# Side-chain swaps in a minibinder against a dehydratase small subunit

The target was the 3-isopropylmalate/(R)-2-methylmalate dehydratase small subunit from Spirochaetales.

Target sequence: MKTFGGAVLFLDRSDINTDEIIAAEYLAELPKQELTSHLFENLKVDGFNPKSDVAGKKVIITKENFGCGSEREHASWALEANGINTVVAPTFAKAFRKDMFANDLMAIEIDRKSLADMFRTFADKDTECKVVLNDDGTAKVKLIAGSLSKSYQFNVDDAEKALFNK

Starting binder sequence: GPEEVREILAELLAKGYTLEQLQQMLGDAKASFHRLRAKAEEDGNNSPEQEREIDEAFDRLIALAKAIAEVAQ

A model of the two together, with the target as the first chain:
Amino acid sequence: MKTFGGAVLFLDRSDINTDEIIAAEYLAELPKQELTSHLFENLKVDGFNPKSDVAGKKVIITKENFGCGSEREHASWALEANGINTVVAPTFAKAFRKDMFANDLMAIEIDRKSLADMFRTFADKDTECKVVLNDDGTAKVKLIAGSLSKSYQFNVDDAEKALFNK
Amino acid sequence: GPEEVREILAELLAKGYTLEQLQQMLGDAKASFHRLRAKAEEDGNNSPEQEREIDEAFDRLIALAKAIAEVAQ
């Protein structure tokens, strides 16, 4: 059974495209395992070092249109190979979101006000994420940093329900 | 889309598959989806026919996951 949640990597950028997730030069002939060291290698975000900042992270919290650009399933493989199980963003590229779900990666769409509060409150802290499905079919993302915690509701779609119930 | 998922789910539940059978079928459906996605990437452009095939494969994947959830209850 796959679990969702864990230590959070905040990426303060919209339009992170599939080439920035994994460079096109690694798409041919590489086994999934060899994608691990190249995740976000070309991604430019202030203060972000992909070699050190990705290690141990399970959840990405980021901004608009994650997975845009070329429709490359290899980007989902690179996320999975690094132990990422969940991405939280206000929007995803439609084709990439399907690739994520087909690879058992949770792609959570969160409203923009909640996302802004997540960044404001937690982005400078060592943050843990829990993904909770309530009995009434609603769901939430709970962020925890020491004694500080906040919960953010989201609407669960069919794909998310299917992943939770596996 | 949602109508297609409902139709596939109804068929799956009517057949009375075991949890183990549905899990195998889900694995096969994922492999099919990945194969269609790989072909579309190789071609460089998604024709309307390729997009329909990918969407249908995804709908089946979702329906199987929902069937597993129903049977596992």
């Amino acid at each position: 059974m796959k679990t969702f949640g864990g230590a959070v990597l905040f990426l303060d950028r919209s339009d992170i495209n599939t080439d920035e997730i994994i460079a096109a030069e690694y798409l041919a002939e590489l086994p999934k395992q060899e994608l691990t060291s190249h995740l976000f290698e070309n991604l430019k975000v202030d203060g972000f070092n992909p070699k050190s900042d990705v290690a141990g992270k399970k959840v990405i919290i980021t901004k608009e249109n994650f997975g845009c650009g070329s429709e490359r399933e290899h980007a989902s493989w690179a996320l999975e190979a690094n132990g990422i199980n969940t991405v939280v963003a206000p929007t995803f590229a439609k084709a990439f979101r399907k690739d994520m779900f087909a690879n058992d990666l949770m792609a959570i769409e969160i409203d923009r006000k909640s996302l802004a509060d997540m960044f404001r409150t937690f982005a400078d802290k060592d943050t843990e994420c829990k993904v909770v499905l309530n009995d009434d079919g609603t769901a939430k993302v709970k962020l925890i940093a020491g004694s500080l915690s906040k919960s953010y509701q989201f609407n669960v779609d069919d794909a998310e329900k299917a992943l939770f119930n596996k | 889309g949602p109508e297609e998922v409902r139709e596939i789910l109804a068929e799956l539940l009517a057949k009375g598959y075991t949890l183990e059978q549905l899990q195998q079928m889900l694995g096969d459906a994922k492999a099919s989806f990945h194969r269609l996605r790989a072909k579309a990437e190789e071609d460089g452009n998604n024709s309307p026919e390729q997009e329909r095939e990918i969407d249908e494969a995804f709908d089946r994947l979702i329906a199987l996951a929902k069937a597993i959830a129903e049977v596992a209850q």

All structures and effects on binding were computed rather than measured.

## Trial 1

K30→R/I62→T/A69→I appeared to leave predicted affinity lower than that of the starting design. Binder K30 had formed a salt bridge with target D104, and binder I62 had rested against target A159, while binder A69 had no consistent partner. The variant could not be placed reliably, so the loss could not be traced to one swap.

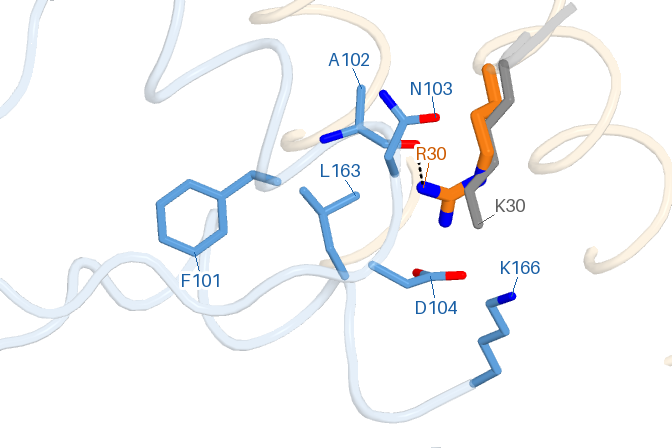
K30→R near target D104 and K166, with the old side chain in gray, the new one in orange and target residues in blue. Here and below, any dashes link polar atoms that lie close in one sampled model; the discussion ignores those that don't recur across predictions.

## Trial 2

The F33→L/H34→Y/L61→R variant's affinity was estimated to be far lower than that of the running best. All three original residues had contacted target A102, with binder F33 also meeting target K98 and binder H34 hydrogen bonding to target E73. No dependable binding mode emerged. Reshaping the snug surroundings of an alanine while adding a charge may have spoiled the fit.

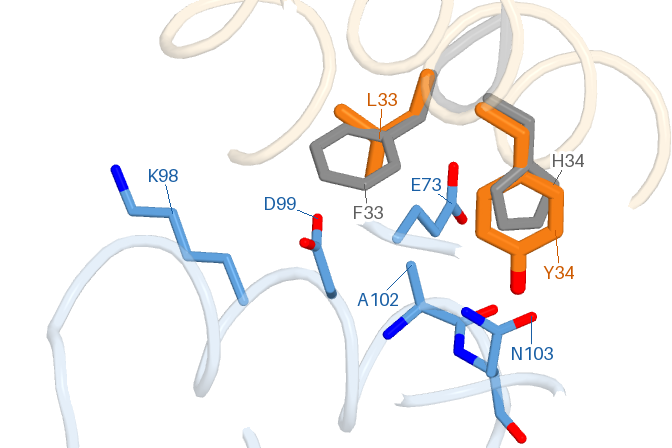
H34→Y and F33→L, overlaid on the earlier design's pose, near target E73, K98 and A102.

## Trial 3

The modelled interaction of the L26→V/R37→M/E41→R variant lost strength against the running best. On binder helix 2, L26 had grazed target K166, R37 had engaged target E71 and D99, and E41 had lain against target R72. The variant's placement was uncertain. Removing a positive charge near acidic residues and adding one beside an arginine could both have contributed.

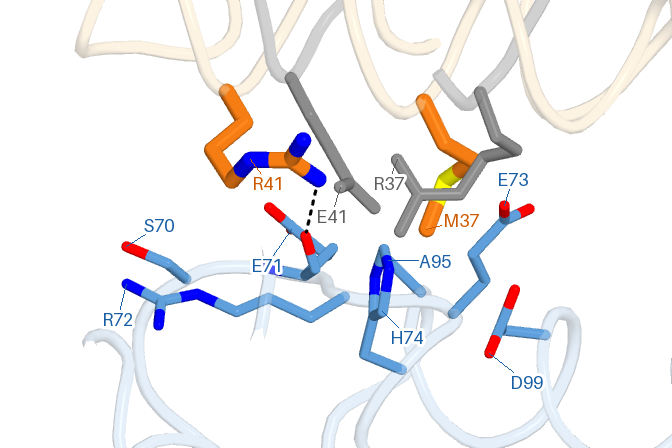
E41→R and R37→M near target E71, R72, E73 and D99.

## Trial 4

R37→Y/F58→Q/K66→H seemed to leave computed affinity far lower. Binder R37 and K66 had formed salt bridges with target D99 and D158, respectively, and binder F58 had packed against target K98 and F101. The swaps removed two complementary charges and a nonpolar ring together, and no reliable complex was obtained to help separate their effects.

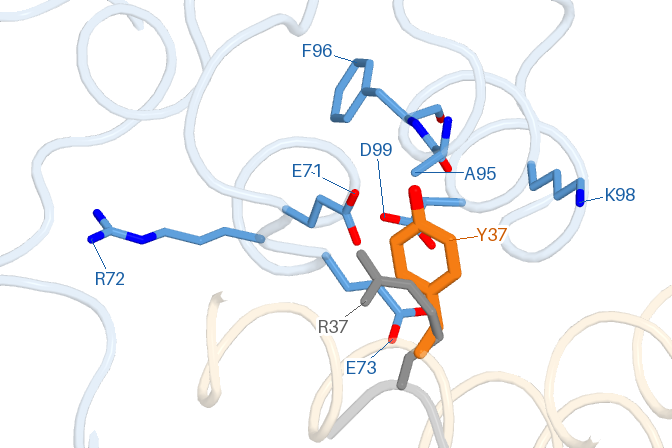
R37→Y, superimposed on the earlier design's pose, near target E71 and D99.

## Trial 5

The K30→R/H34→R/E41→W variant's affinity was estimated to be close to that of the running best, and the swaps were not retained. Binder R30 preserved the salt bridge to target D104, and both new arginines hydrogen bonded to the backbone of target A102. Binder position 34 traded its hydrogen bond to target E73 for one to target N103, but brought a positive charge near target K32. Binder W41 lay against target L27 and R72, while helix 3 gained contact with target F101 and lost it with target A162. Gains and losses may have cancelled.

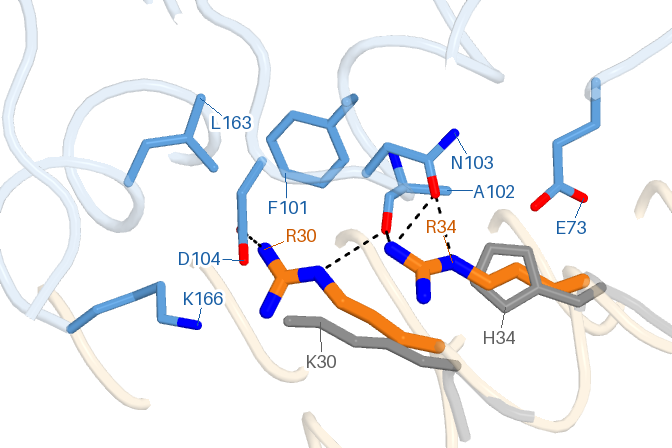
H34→R and K30→R near target E73, A102, N103 and D104.

## Trial 6

The predicted interaction of the F58→D variant lost much of the running best's strength. The phenyl ring, on binder helix 3, had contacted target K98 and F101, whereas the variant had no well-defined position on the target. A short, charged aspartate was probably a poor substitute for that nonpolar surface.

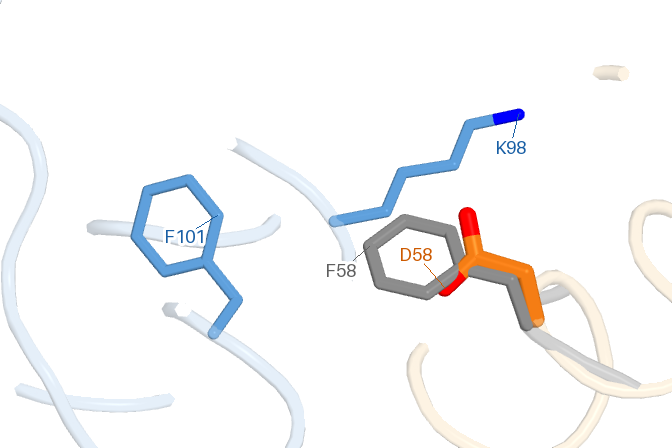
F58→D, overlaid on the earlier design's pose, beside target K98 and F101.

## Trial 7

F33→L/F58→M/I62→V appeared to leave modelled affinity far lower. Both binder phenylalanines had met target K98, with F33 also reaching target A102 and F58 target F101, while binder I62 had touched target A159. Although every replacement was hydrophobic, the variant could not be positioned with confidence. This suggested that size or shape mattered at one or more of these sites.

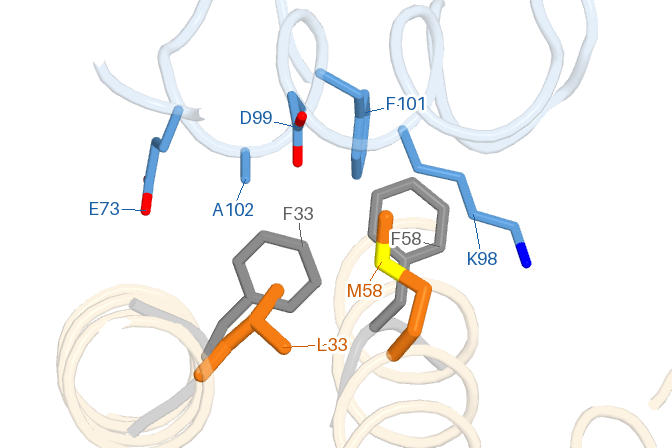
F58→M and F33→L near target K98, F101 and A102.

## Trial 8

The R37→Q variant's affinity was estimated to be lower than that of the running best. Binder R37 had formed a salt bridge with target D99 and a hydrogen bond to the backbone of target E71. The new contacts could not be established. Glutamine can donate hydrogen bonds but is shorter and neutral, so this acidic patch probably favored arginine's charge and reach.

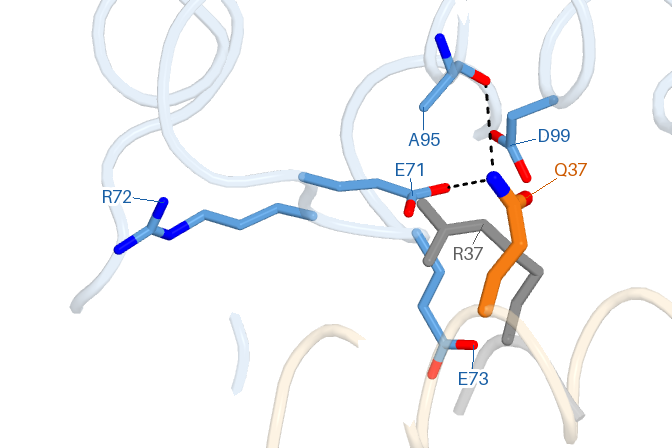
R37→Q near target E71 and D99.

## Trial 9

The computed interaction of the F58→E variant was far weaker than that of the running best. No trustworthy arrangement replaced the ring's packing against target K98 and F101. Glutamate reaches farther than aspartate, but any attraction to the target lysine apparently failed to make up for the missing ring.

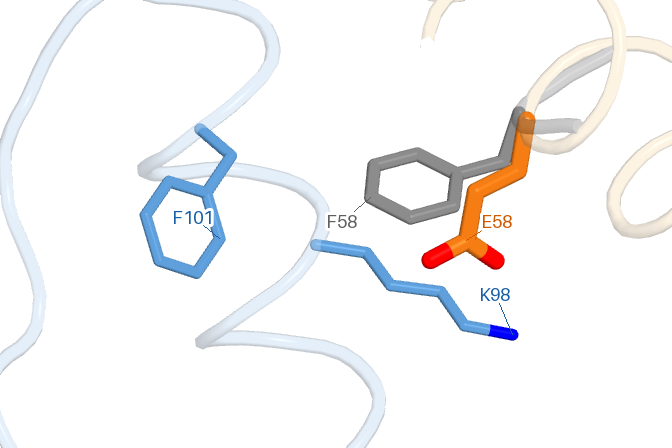
F58→E, superimposed on the earlier design's pose, beside target K98 and F101.

## Trial 10

H34→M seemed to leave predicted affinity about where it was, and it was not carried forward. Methionine kept the histidine's contact with target A102 but gave up the packing and hydrogen bond with target E73. Elsewhere, binder I62 gained contact with target D158, and binder A65 lost contact with target A162. The hydrogen bond therefore appeared dispensable.

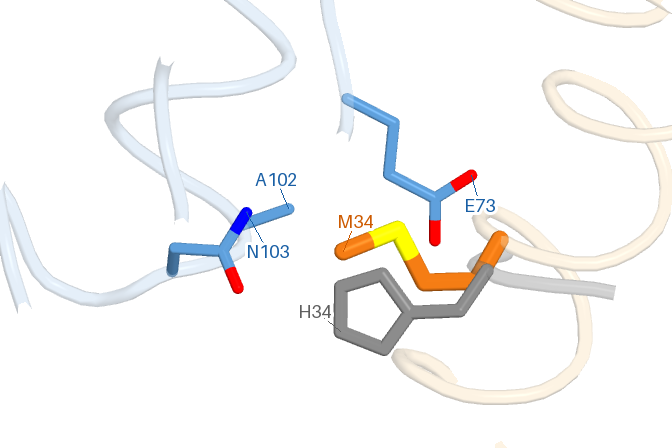
H34→M near target E73, A102 and N103.

## Trial 11

The I62→Q variant's affinity was estimated to be higher than that of the running best, which it replaced. Isoleucine had packed against target A159, whereas glutamine only brushed target D157 and A159. Binder K66 gained contact with target A159, and binder A65 lost contact with target A162. A polar amide may have suited the acidic surroundings, but the contacts did not clearly explain the gain.

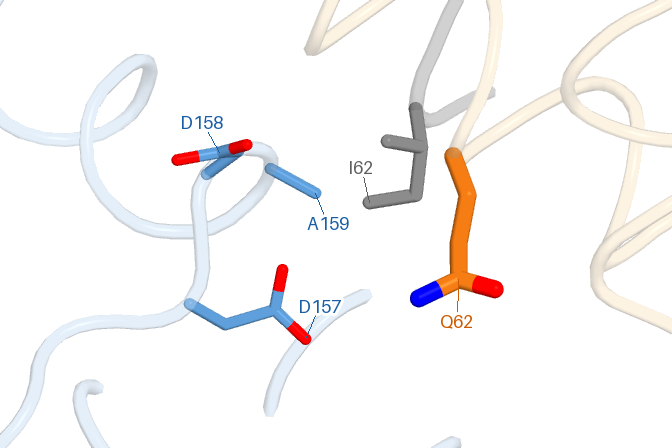
I62→Q near target D157, D158 and A159.

## Trial 12

The modelled interaction of the F58→A variant lost considerable strength against the running best. Alanine still touched target K98 but no longer reached target F101, although binder L61 gained contact there. Because this swap added no charge, it suggested that loss of the ring was costly in itself.

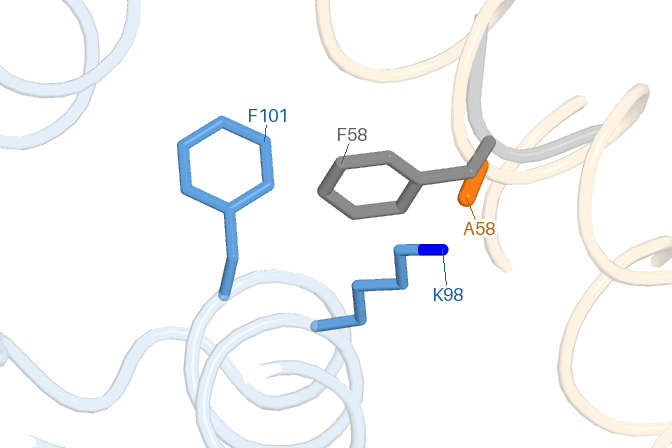
F58→A beside target K98 and F101.

## Trial 13

A65→V appeared to leave predicted affinity far higher, and it joined I62→Q in the running best. On binder helix 3, alanine had contacted target F101 and A159. Valine instead reached target F101, A162, L163 and K166, while binder H34 lost contact with target A102. The two added methyl groups probably filled a largely hydrophobic space that alanine had left open.

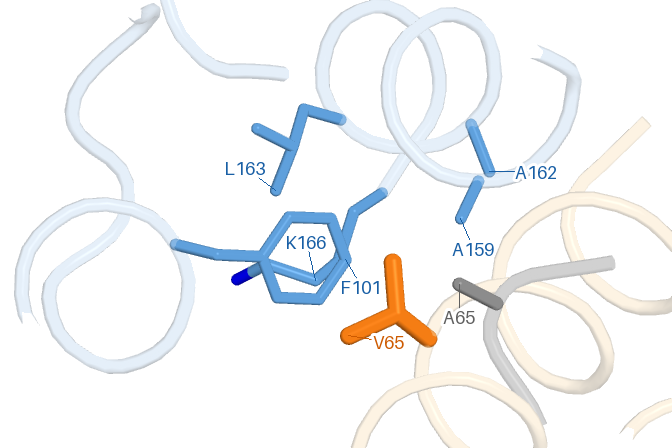
A65→V among target F101, A159, A162, L163 and K166.

## Trial 14

The V65→Q variant's affinity was estimated to be far below that of the running best. Glutamine retained contact with target F101 but lost valine's packing against target A162, L163 and K166. The amide that had helped at binder position 62 thus seemed ill suited one helical turn away, where a compact nonpolar group fitted better.

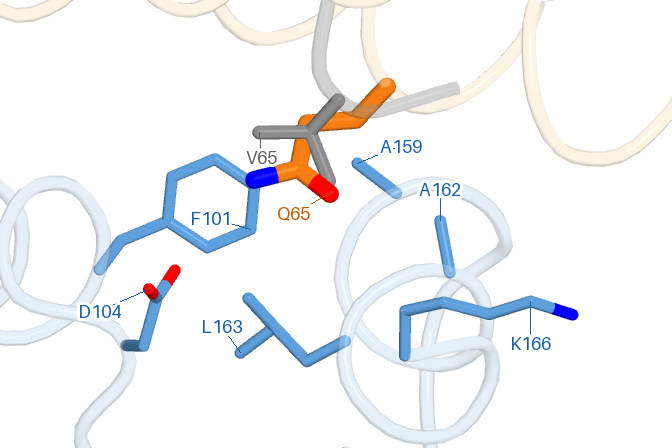
V65→Q near target F101, A162, L163 and K166.

## Trial 15

The computed interaction of the K30→A variant weakened sharply against the running best. Binder K30 had paired with target D104, despite lying near the like charge of target K166. Alanine could not form that salt bridge, and the variant had no reliable placement. The ion pair probably outweighed any nearby repulsion.

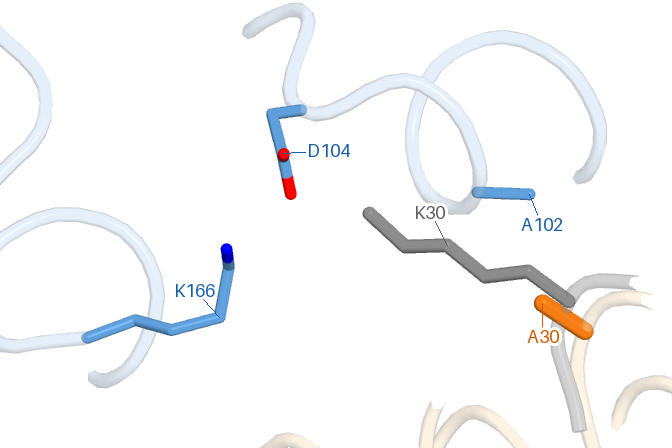
K30→A, overlaid on the earlier design's pose, near target A102, D104 and K166.

## Trial 16

S32→E/E41→A/K66→I seemed to leave modelled affinity higher, and all three swaps entered the running best. Binder position 32 had no persistent target contact before or after. Binder E41 had packed and paired with target R72, whereas alanine only skimmed target E71. Binder I66 kept the lysine's contacts with target D158 and A159 and added target A162, while binder V65 lost contact with target K166. Broader nonpolar packing was a plausible cause, but no swap was tested alone.

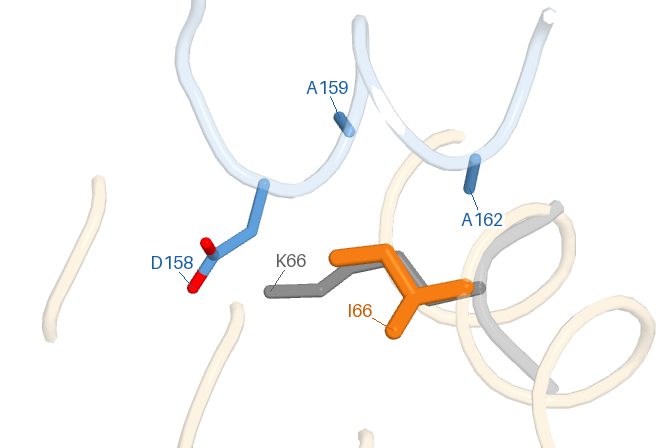
K66→I against target D158, A159 and A162.

## Trial 17

The F58→W variant's affinity was estimated to be far lower than that of the running best. Tryptophan contacted target K98 and F101 just as phenylalanine had, so the contacts did not account for the loss. Together with the earlier replacements, the result suggested a site closely matched to phenylalanine's size and shape.

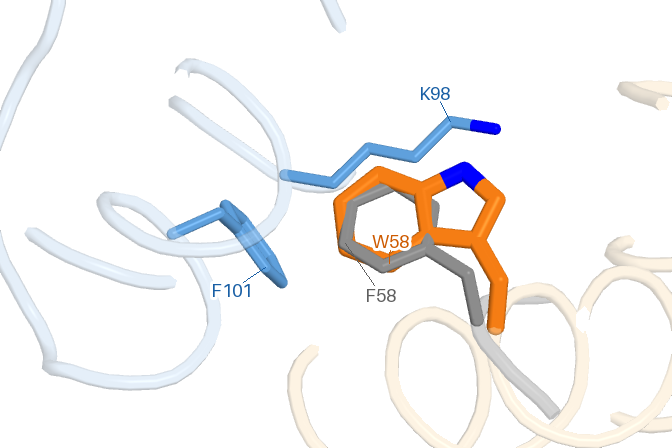
F58→W beside target K98 and F101.

## Trial 18

The predicted interaction of the A14→G/H34→K/N46→E variant roughly kept the strength of the running best, which remained unchanged. Binder position 14, on helix 1, made no lasting target contact in either form. Binder K34 replaced histidine's hydrogen bond to target E73 with a salt bridge and hydrogen bonded to target N103, but lost contact with target W77. In the binder loop, N46 had grazed target E71, and glutamate placed a like charge there. That repulsion may have offset the new bonds.

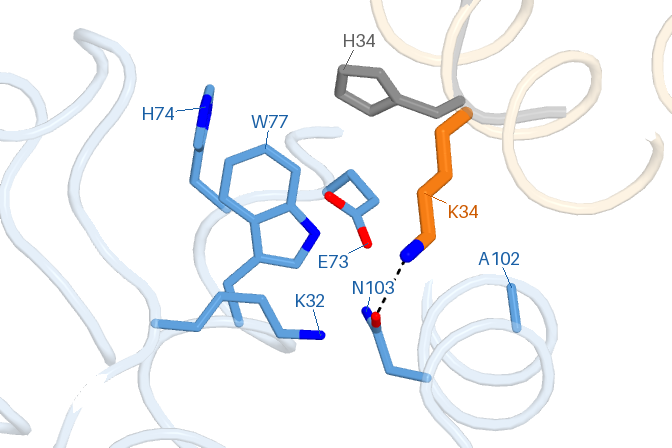
H34→K near target E73, W77 and N103.

## Trial 19

K30→L appeared to leave computed affinity far lower. The swap removed the charge that had paired with target D104, and no convincing complex was predicted. Since leucine, like alanine, caused a large loss, the position probably depended on positive charge more than on bulk.

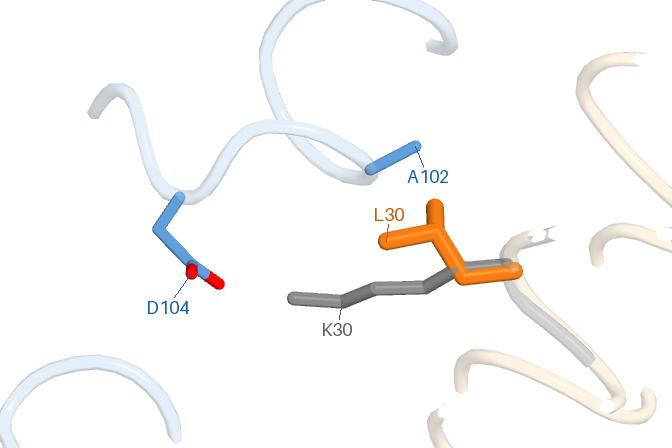
K30→L, superimposed on the earlier design's pose, near target A102 and D104.

## Final design and target preferences

The best design overall came from trial 16 and carried S32→E/E41→A/I62→Q/A65→V/K66→I. Its interface was modelled with confidence, and its predicted binding was far stronger than that of the starting design.

Final binder sequence: GPEEVREILAELLAKGYTLEQLQQMLGDAKAEFHRLRAKAAEDGNNSPEQEREIDEAFDRLQALVIAIAEVAQ

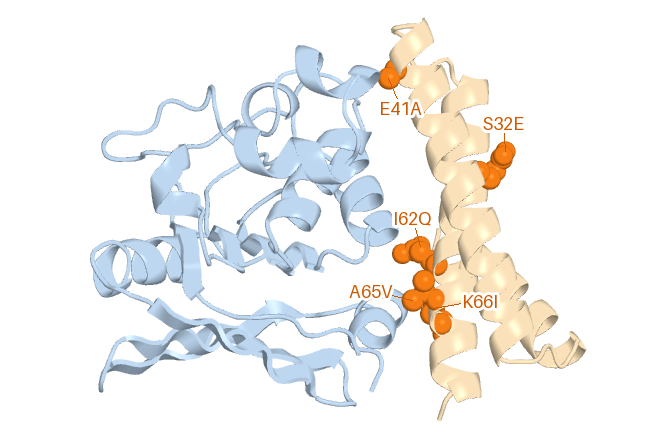
The final complex, with the target in pale blue, the binder in pale orange and side chains that differ from the start as orange spheres.

On binder helix 2, the predictions favored long, positively charged side chains: K30 opposite target D104, and R37 opposite target E71 and D99. Neutral replacements were disfavored at both positions, while arginine at position 30 kept the salt bridge in one combination. Binder position 34 was more permissive, accepting methionine alone and arginine or lysine alongside other swaps. Binder F33 covered target K98, D99 and A102, though it was replaced only in unfavorable combinations and its own contribution remained uncertain.

On binder helix 3, the predictions favored closely fitted nonpolar packing around target F101 and A162. This meant phenylalanine at binder position 58 and valine at 65, with polar glutamine at 62 and, less certainly, leucine at 61 and isoleucine at 66. The changes they most clearly disfavored were removing the positive charge at position 30, placing glutamine at 65, and exchanging F58 for a smaller, acidic or bulkier side chain.